Reading a nanobody interface on UPF0250 protein DD827_04520

The surface this nanobody covers on its target, the gammaproteobacterial UPF0250 protein DD827_04520, combines strands, a helical face and loops, with greasy side chains set among charged ones. All structures here are computed, and every change in binding is a prediction rather than a measurement.

Target sequence: MTEETENCEEDTLFEFPCEFPIKVMGADQEKLSEVLREALQQHSPECVDREFTLRPSSKGRFVGITVTITATSKPQLDAIYQALSDSKEVLVAL

Starting binder: QVQLVETGGGLVQPGGSLRLSCTASGFNFRIYSMTWYRQAPGKQRELVAVINRIIGFANYTDSVRGRFTISRDNTKNMVYLQMNSLKPEDTAVYYCNVDDSDSWGQGTQVTVSS

Folding the sequences together gives this model.
């Protein structure tokens, strides 16, 4: 196990495995949660039960959800973000 | 400390174009998604566009899709918003942001009127 945490926020290459926060925004909290959980089930099943942190936008039309996963590869992250990008319930994925 | 400086706003006629720029500093630019928001007088700040750190995809709110293009230059720590076919409803102060942080610049005013 790497003593120093290698995380995906470093300036150089992504170094896996790393703790990676996925942030999504959408208008419908329940549907947004469902889409996010489905993407994790398909592409990061070991993290499907990770806790979602809700971030209400101040008086805005959107809600934010953050989940931190243990990312294992760039293709895994690409697959998760592609799935989120394909959903109409996800306004943005950060 | 995160600093975001927006430039490129101005007065333009409907149908016109503007290119906004955002210079970012105080954080590792390359590993974050960058966003543009706008706020019209008396309205809440709304998301306009995102350029994703992971897959390079841009996402847009429906009202600007097909008219606006977000891009980034990681070597200059800059993000851009090319705005074409501008409409009066695009009138707002435009802000860039890193992810969805609470760090905001002064914004740049875009006014679209006859």
């Amino acid at each position: 196990m790497t003593e120093e945490t290698e995380n995906c926020e470093e300036d150089t290459l992504f170094e896996f495995p790393c703790e990676f926060p996925i942030k999504v925004m959408g208008a419908d909290q329940e549907k947004l949660s469902e889409v996010l959980r489905e993407a994790l089930q398909q592409h990061s099943p070991e993290c499907v039960d990770r806790e979602f942190t809700l971030r209400p936008s101040s008086k805005g039309r959107f809600v934010g959800i953050t989940v931190t996963i243990t990312a294992t590869s760039k293709p895994q992250l690409d697959a998760i973000y592609q799935a989120l990008s394909d959903s109409k319930e996800v306004l943005v994925a950060l | 400390q995160v600093q975001l400086v927006e430039t490129g706003g101005g007065l333009v006629q409907p149908g016109g174009s503007l290119r906004l720029s955002c210079t970012a500093s105080g954080f590792n630019f390359r590993i974050y998604s960058m966003t543009w928001y706008r706020q019209a007088p008396g309205k809440q700040r709304e998301l306009v566009a995102v350029i994703n750190r992971i897959i390079g995809f841009a996402n847009y709110t429906d009202s600007v899709r097909g008219r606006f293009t977000i891009s980034r230059d990681n070597t200059k720590n800059m993000v851009y918003l090319q705005m074409n076919s501008l409409k009066p409803e695009d009138t707002a102060v435009y802000y860039c942001n890193v992810d969805d942080s609470d760090s905001w610049g002064q914004g740049t005013q875009v006014t679209v009127s006859s």

Numbering is sequential along each chain, with no antibody scheme. Every mutation is in the binder, and each variant is built on and compared with the template, the best design so far.

Problem: Are Arg53 to Leu and Phe57 to Ser together a predicted gain, loss or wash?

Solution: A loss. In CDR2, Arg53 lies against target Phe20 and hydrogen-bonds to the Pro21 backbone, while Phe57 covers target Gln82 and Ser85. The variant has no reliable placement. Losing either the hydrogen bond or the ring could be responsible.

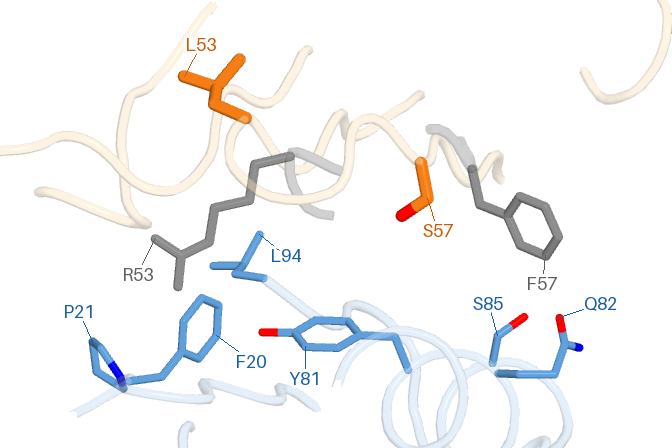
Arg53 to Leu and Phe57 to Ser near target Phe20, Pro21, Gln82 and Ser85, with old side chains gray, new ones orange and target residues blue. Throughout, dashed lines are the polar contacts of just the one model drawn; only those that persist from model to model count as bonds in the text.

Problem: Is Ile31 to Ala expected to hurt binding?

Solution: No, it helps in the model, and Ala31 joins the template. In CDR1, Ile31 has no consistent partner, and alanine only grazes target Leu13. Contact with target Asp78 passes from binder Ile54 to Phe57. These small changes do not explain the gain.

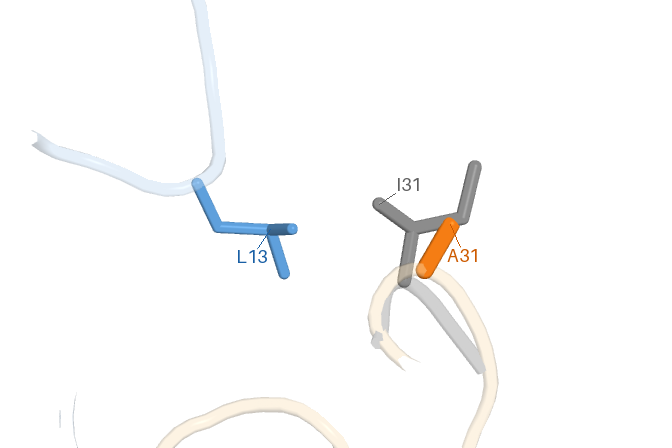
Ile31 to Ala near target Leu13, with the old binder laid onto the new pose.

Problem: What verdict describes the predicted effect of Phe57 to Leu?

Solution: Decline. The ring rests on the target's helical Asp78, Tyr81 and Gln82, whereas leucine only brushes Gln82 and Ser85. New contacts from binder Ile54 and Ile55 do not compensate, suggesting that a broad, flat side chain suits this face.

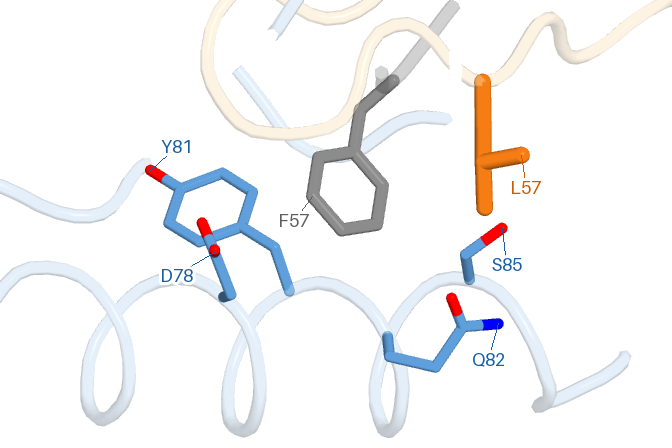
Phe57 to Leu beside target Asp78, Tyr81, Gln82 and Ser85.

Problem: What verdict do Ile54 to Val and Ile55 to Tyr earn together?

Solution: Unfavorable; predicted binding falls. In CDR2, Ile54 nestles among target Phe14, Phe20, Leu77 and Tyr81, while Ile55 has no regular partner. No dependable pose emerges. Valine may underfill that hydrophobic patch, or tyrosine may crowd it.

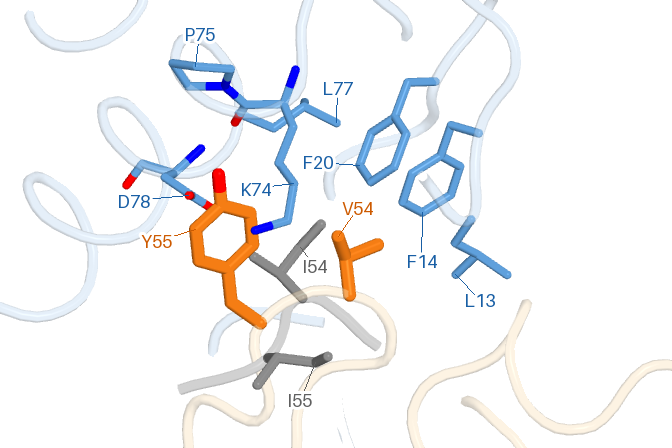
Ile54 to Val and Ile55 to Tyr, laid onto the earlier pose, near target Phe14, Phe20 and Leu77.

Problem: Is the Ile54 to Tyr variant predicted to bind more tightly than the template?

Solution: No, more weakly. Its position on the target becomes uncertain. In this template, a long ring with a hydroxyl may fit the hydrophobic patch less well than compact isoleucine.

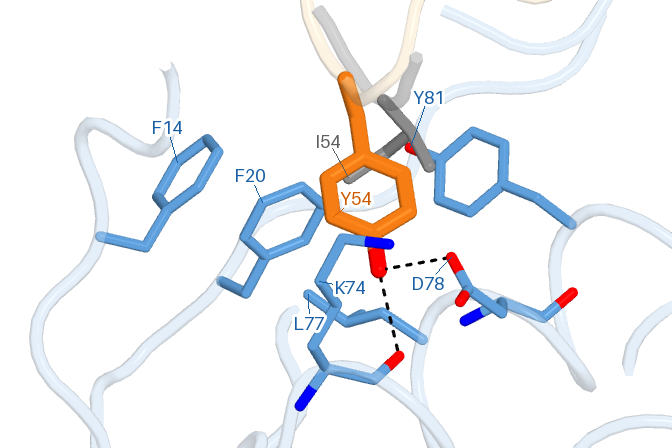
Ile54 to Tyr among target Phe14, Phe20, Leu77 and Tyr81.

Problem: With Val50 to Pro, does the modelled hold on the target change?

Solution: Yes, it loosens. Val50, at the start of CDR2, leans on the target's strand at Val92, and the variant finds no convincing pose. Proline lacks a backbone NH and may distort the binder's own strand.

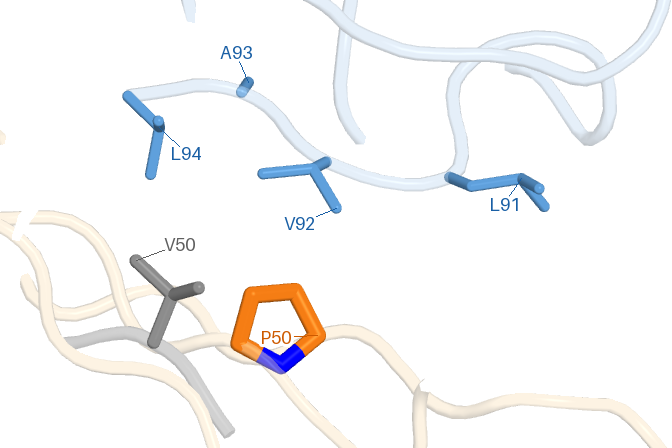
Val50 to Pro beside target Leu91, Val92, Ala93 and Leu94.

Problem: Is Tyr32 to Lys a computed gain, loss or wash?

Solution: A loss. Neither side chain keeps a contact with the target, so the interface offers no explanation. The tyrosine might help shape CDR1.

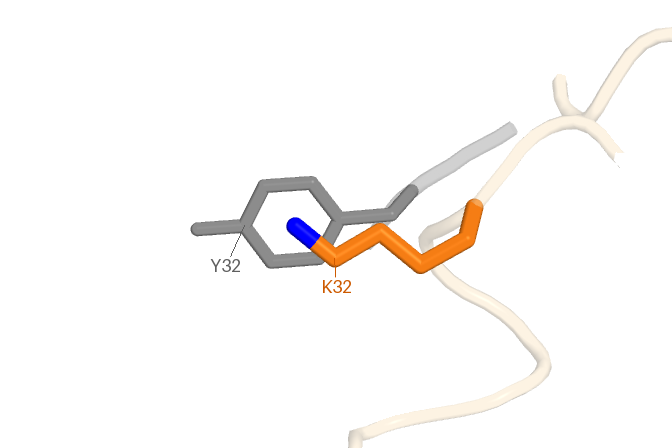
Tyr32 to Lys, with no target residue close enough to draw.

Problem: Would Arg30 to Leu harm predicted binding?

Solution: Yes, it suffers. From CDR1, Arg30 touches target Leu13 and forms a salt bridge with Glu9 in an acidic loop. The variant cannot be placed with confidence, and uncharged leucine probably suits those surroundings less well.

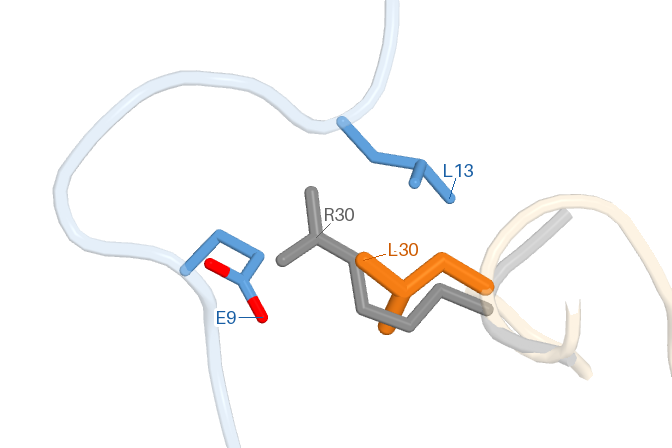
Arg30 to Leu, laid onto the earlier pose, near target Glu9 and Leu13.

Problem: What is Ser33 to Leu expected to do to binding?

Solution: Decline, and steeply. Ser33 in CDR1 sits against target Leu94, and leucine leaves no trustworthy pose. Even beside a hydrophobic partner, there may be room only for a small side chain.

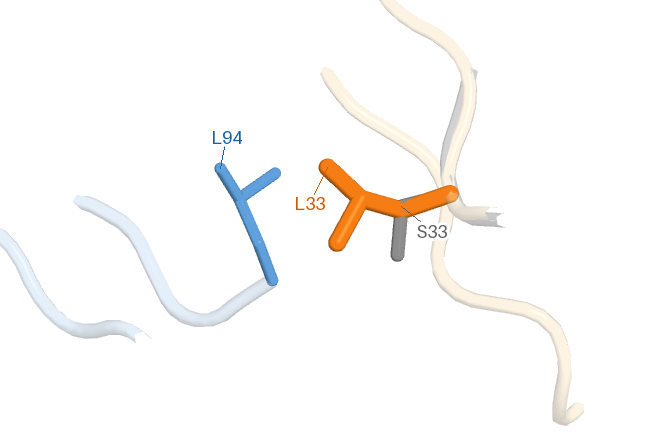
Ser33 to Leu, laid onto the earlier pose, beside target Leu94.

Problem: What is the verdict on Arg53 to Pro?

Solution: Strongly unfavorable; predicted binding drops sharply, with no settled pose. Proline cannot donate arginine's hydrogen bond to target Pro21, offers less surface to Phe20, and may also bend CDR2 out of shape.

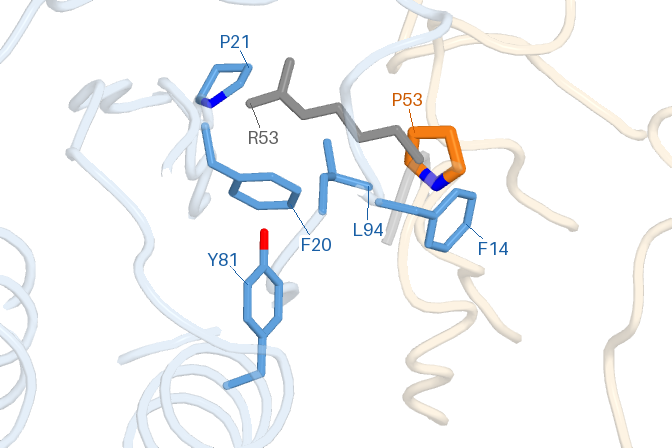
Arg53 to Pro near target Phe20 and Pro21.

Problem: Do Tyr32 to Lys and Ile54 to Tyr together tighten modelled binding?

Solution: No, they weaken it. Tyr32 has no steady target contact to lose, but Ile54 does, and the pose is again unresolved. Each mutation loses alone, and neither rescues the other.

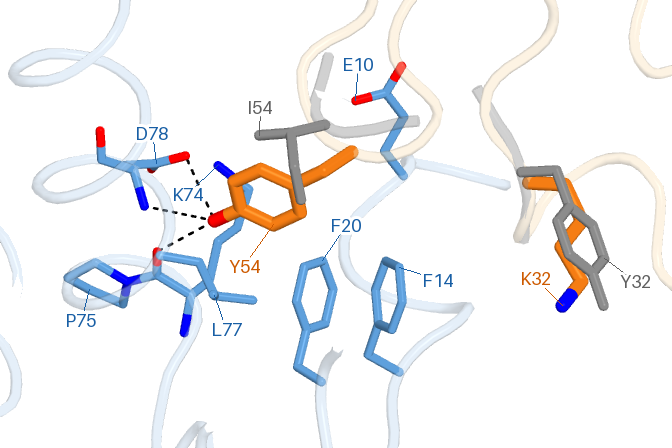
Tyr32 to Lys and Ile54 to Tyr, with target Phe14, Phe20 and Leu77.

Problem: Does Ile54 to Thr alter the binder's predicted grip?

Solution: Yes, it is far weaker, and no credible pose remains. Threonine is branched like isoleucine but smaller and polar, probably a poor match for target Phe14, Phe20, Leu77 and Tyr81.

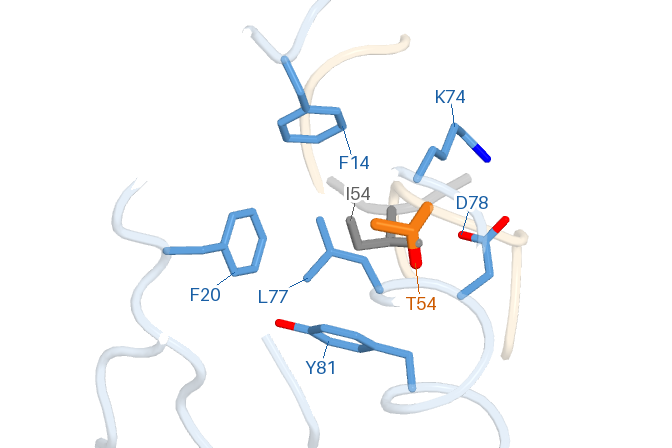
Ile54 to Thr among target Phe14, Phe20, Leu77 and Tyr81.

Problem: Are Asn52 to Val and Ile54 to Tyr together a predicted gain, loss or wash?

Solution: A large gain, and both enter the template. In CDR2, Asn52 touches target Tyr81 and hydrogen-bonds to the Ala93 backbone. Valine gives up that bond but meets target Phe20, Tyr81 and Leu94. The pose shifts: Tyr54 keeps only Phe14 of isoleucine's partners, binder Ile55 reaches target Phe14 and Lys74, and binder Leu47 reaches target Met25.

Since Tyr54 alone loses, Val52 makes the difference, perhaps by taking over the hydrophobic patch. Valine is not tested alone, so whether tyrosine adds anything is unknown.

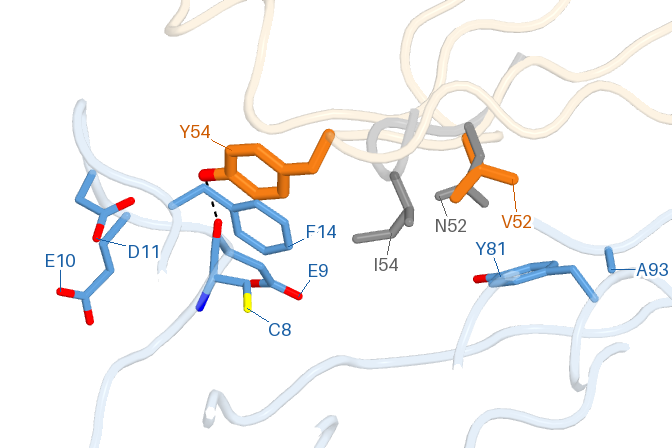
Asn52 to Val and Ile54 to Tyr near target Phe14, Tyr81 and Ala93, with the old binder laid onto the new pose.

Problem: Does Val50 to Thr hurt computed binding?

Solution: Yes. Valine now touches target Val92 and Leu94, and threonine keeps only Leu94. Binder Val52 also loses target Phe20, among other lost contacts, and new polar links elsewhere do not make up for it. A hydroxyl seems ill suited to this greasy spot.

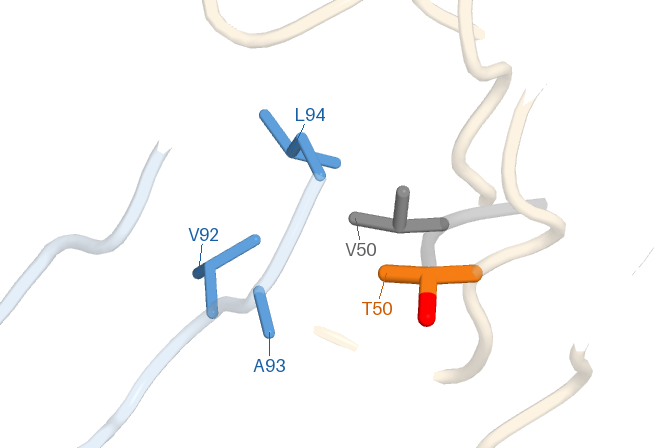
Val50 to Thr beside target Val92, Ala93 and Leu94.

Problem: What verdict sums up the prediction for Val52 to Trp with Asn59 to Trp?

Solution: Decline, a severe one. Val52 occupies the hydrophobic patch, and Asn59, also in CDR2, hydrogen-bonds to the backbone of target Ala93. The variant has no reliable pose. Either bulky ring could crowd the interface.

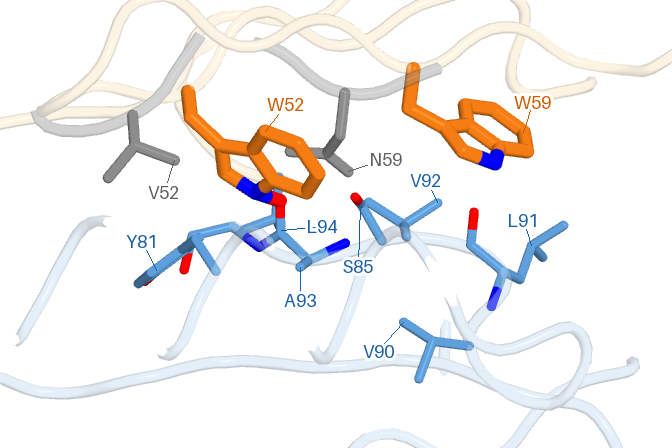
Val52 to Trp and Asn59 to Trp near target Tyr81, Ala93 and Leu94.

Problem: How should we judge Arg53 to Ala?

Solution: Unfavorable; expected binding goes down. Arginine lies along target Phe20 and Pro21 and bonds to the latter's backbone, while alanine scarcely reaches Phe20, and other contacts reshuffle. Together with the leucine and proline variants, this suggests a need for both length and a hydrogen-bond donor.

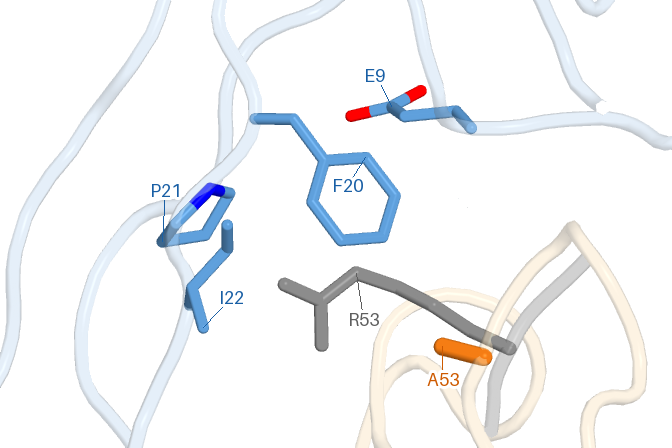
Arg53 to Ala beside target Phe20 and Pro21.

Problem: Do Arg30 to Lys and Val50 to Ala together give tighter predicted binding?

Solution: No, it is essentially unchanged, so the template stays. Arg30 now only skims target Thr12 and Phe14, and lysine has no lasting contact. Ala50 retains target Val92 and Leu94, and binder Thr35 gains Leu94. A smaller nonpolar residue appears tolerable at 50, at least in this pairing.

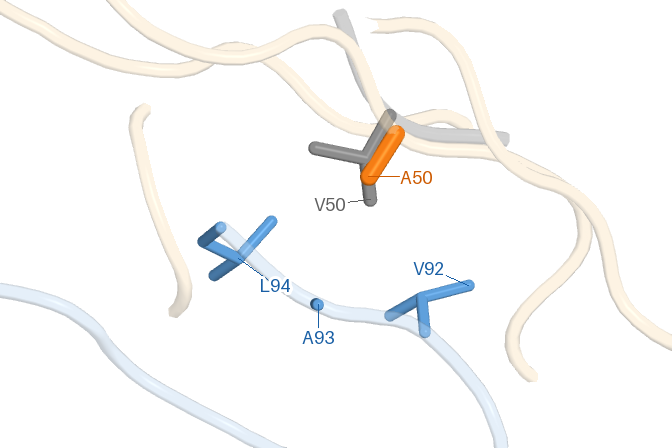
Val50 to Ala beside target Val92, Ala93 and Leu94.

Problem: With Ala31 to Ile and Asp100 to Pro, does the modelled hold differ?

Solution: Yes, it is much weaker. Ala31 has no steady partner, and isoleucine just grazes target Glu10 and Thr12. In CDR3, proline loses Asp100's salt bridge to target Lys23. Binder Tyr54 gains target Phe20 as Val52 loses it. The missing bridge is a plausible cause, but Ile31 also undoes an earlier gain.

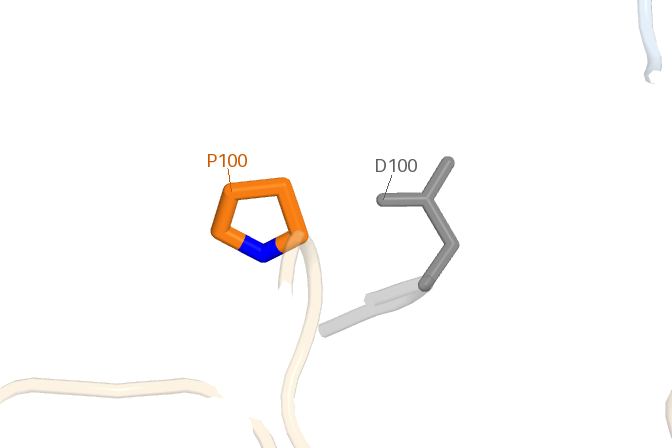
Asp100 to Pro, with the old binder laid onto the new pose and no target residue close enough to draw.

The best design carries Ile31 to Ala, Asn52 to Val and Ile54 to Tyr. It is predicted to bind far better than the start, with a confidently modelled interface.

Final binder: QVQLVETGGGLVQPGGSLRLSCTASGFNFRAYSMTWYRQAPGKQRELVAVIVRYIGFANYTDSVRGRFTISRDNTKNMVYLQMNSLKPEDTAVYYCNVDDSDSWGQGTQVTVSS

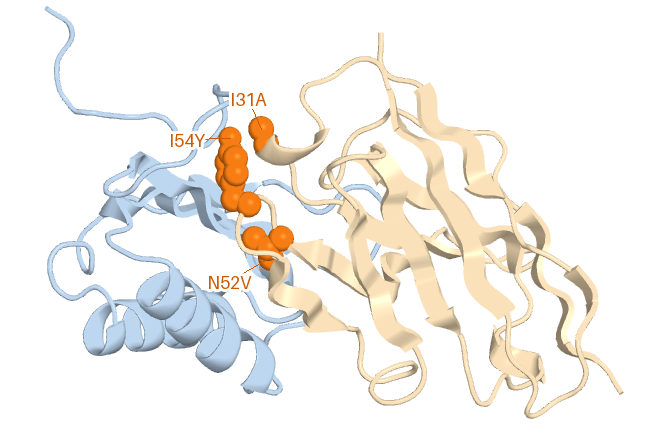
The final complex, with the target pale blue, the binder pale orange and side chains that differ from the start as orange spheres.

For this target, the predictions favor a hydrophobic center built on CDR2. Compact Val52 meets target Phe20, Tyr81 and Leu94, with Tyr54 on Phe14 and Ile55 spanning Phe14, Lys74, Leu77 and Tyr81. Aromatic Phe57 covers the target's helical face, a small nonpolar residue at 50 meets Val92 and Leu94, and positions 31 and 33 stay small.

Around that center, the favored design keeps Arg53 and Asn59 bonded to the backbone of target Pro21 and Ala93, and Asp100 paired with target Lys23, though only Arg53 of these is tested alone. The predictions argue against proline at 50 or 53, threonine at 50 or 54, bulk at 33, paired tryptophans at 52 and 59, Lys32, Leu30, and Tyr54 without Val52 beside it.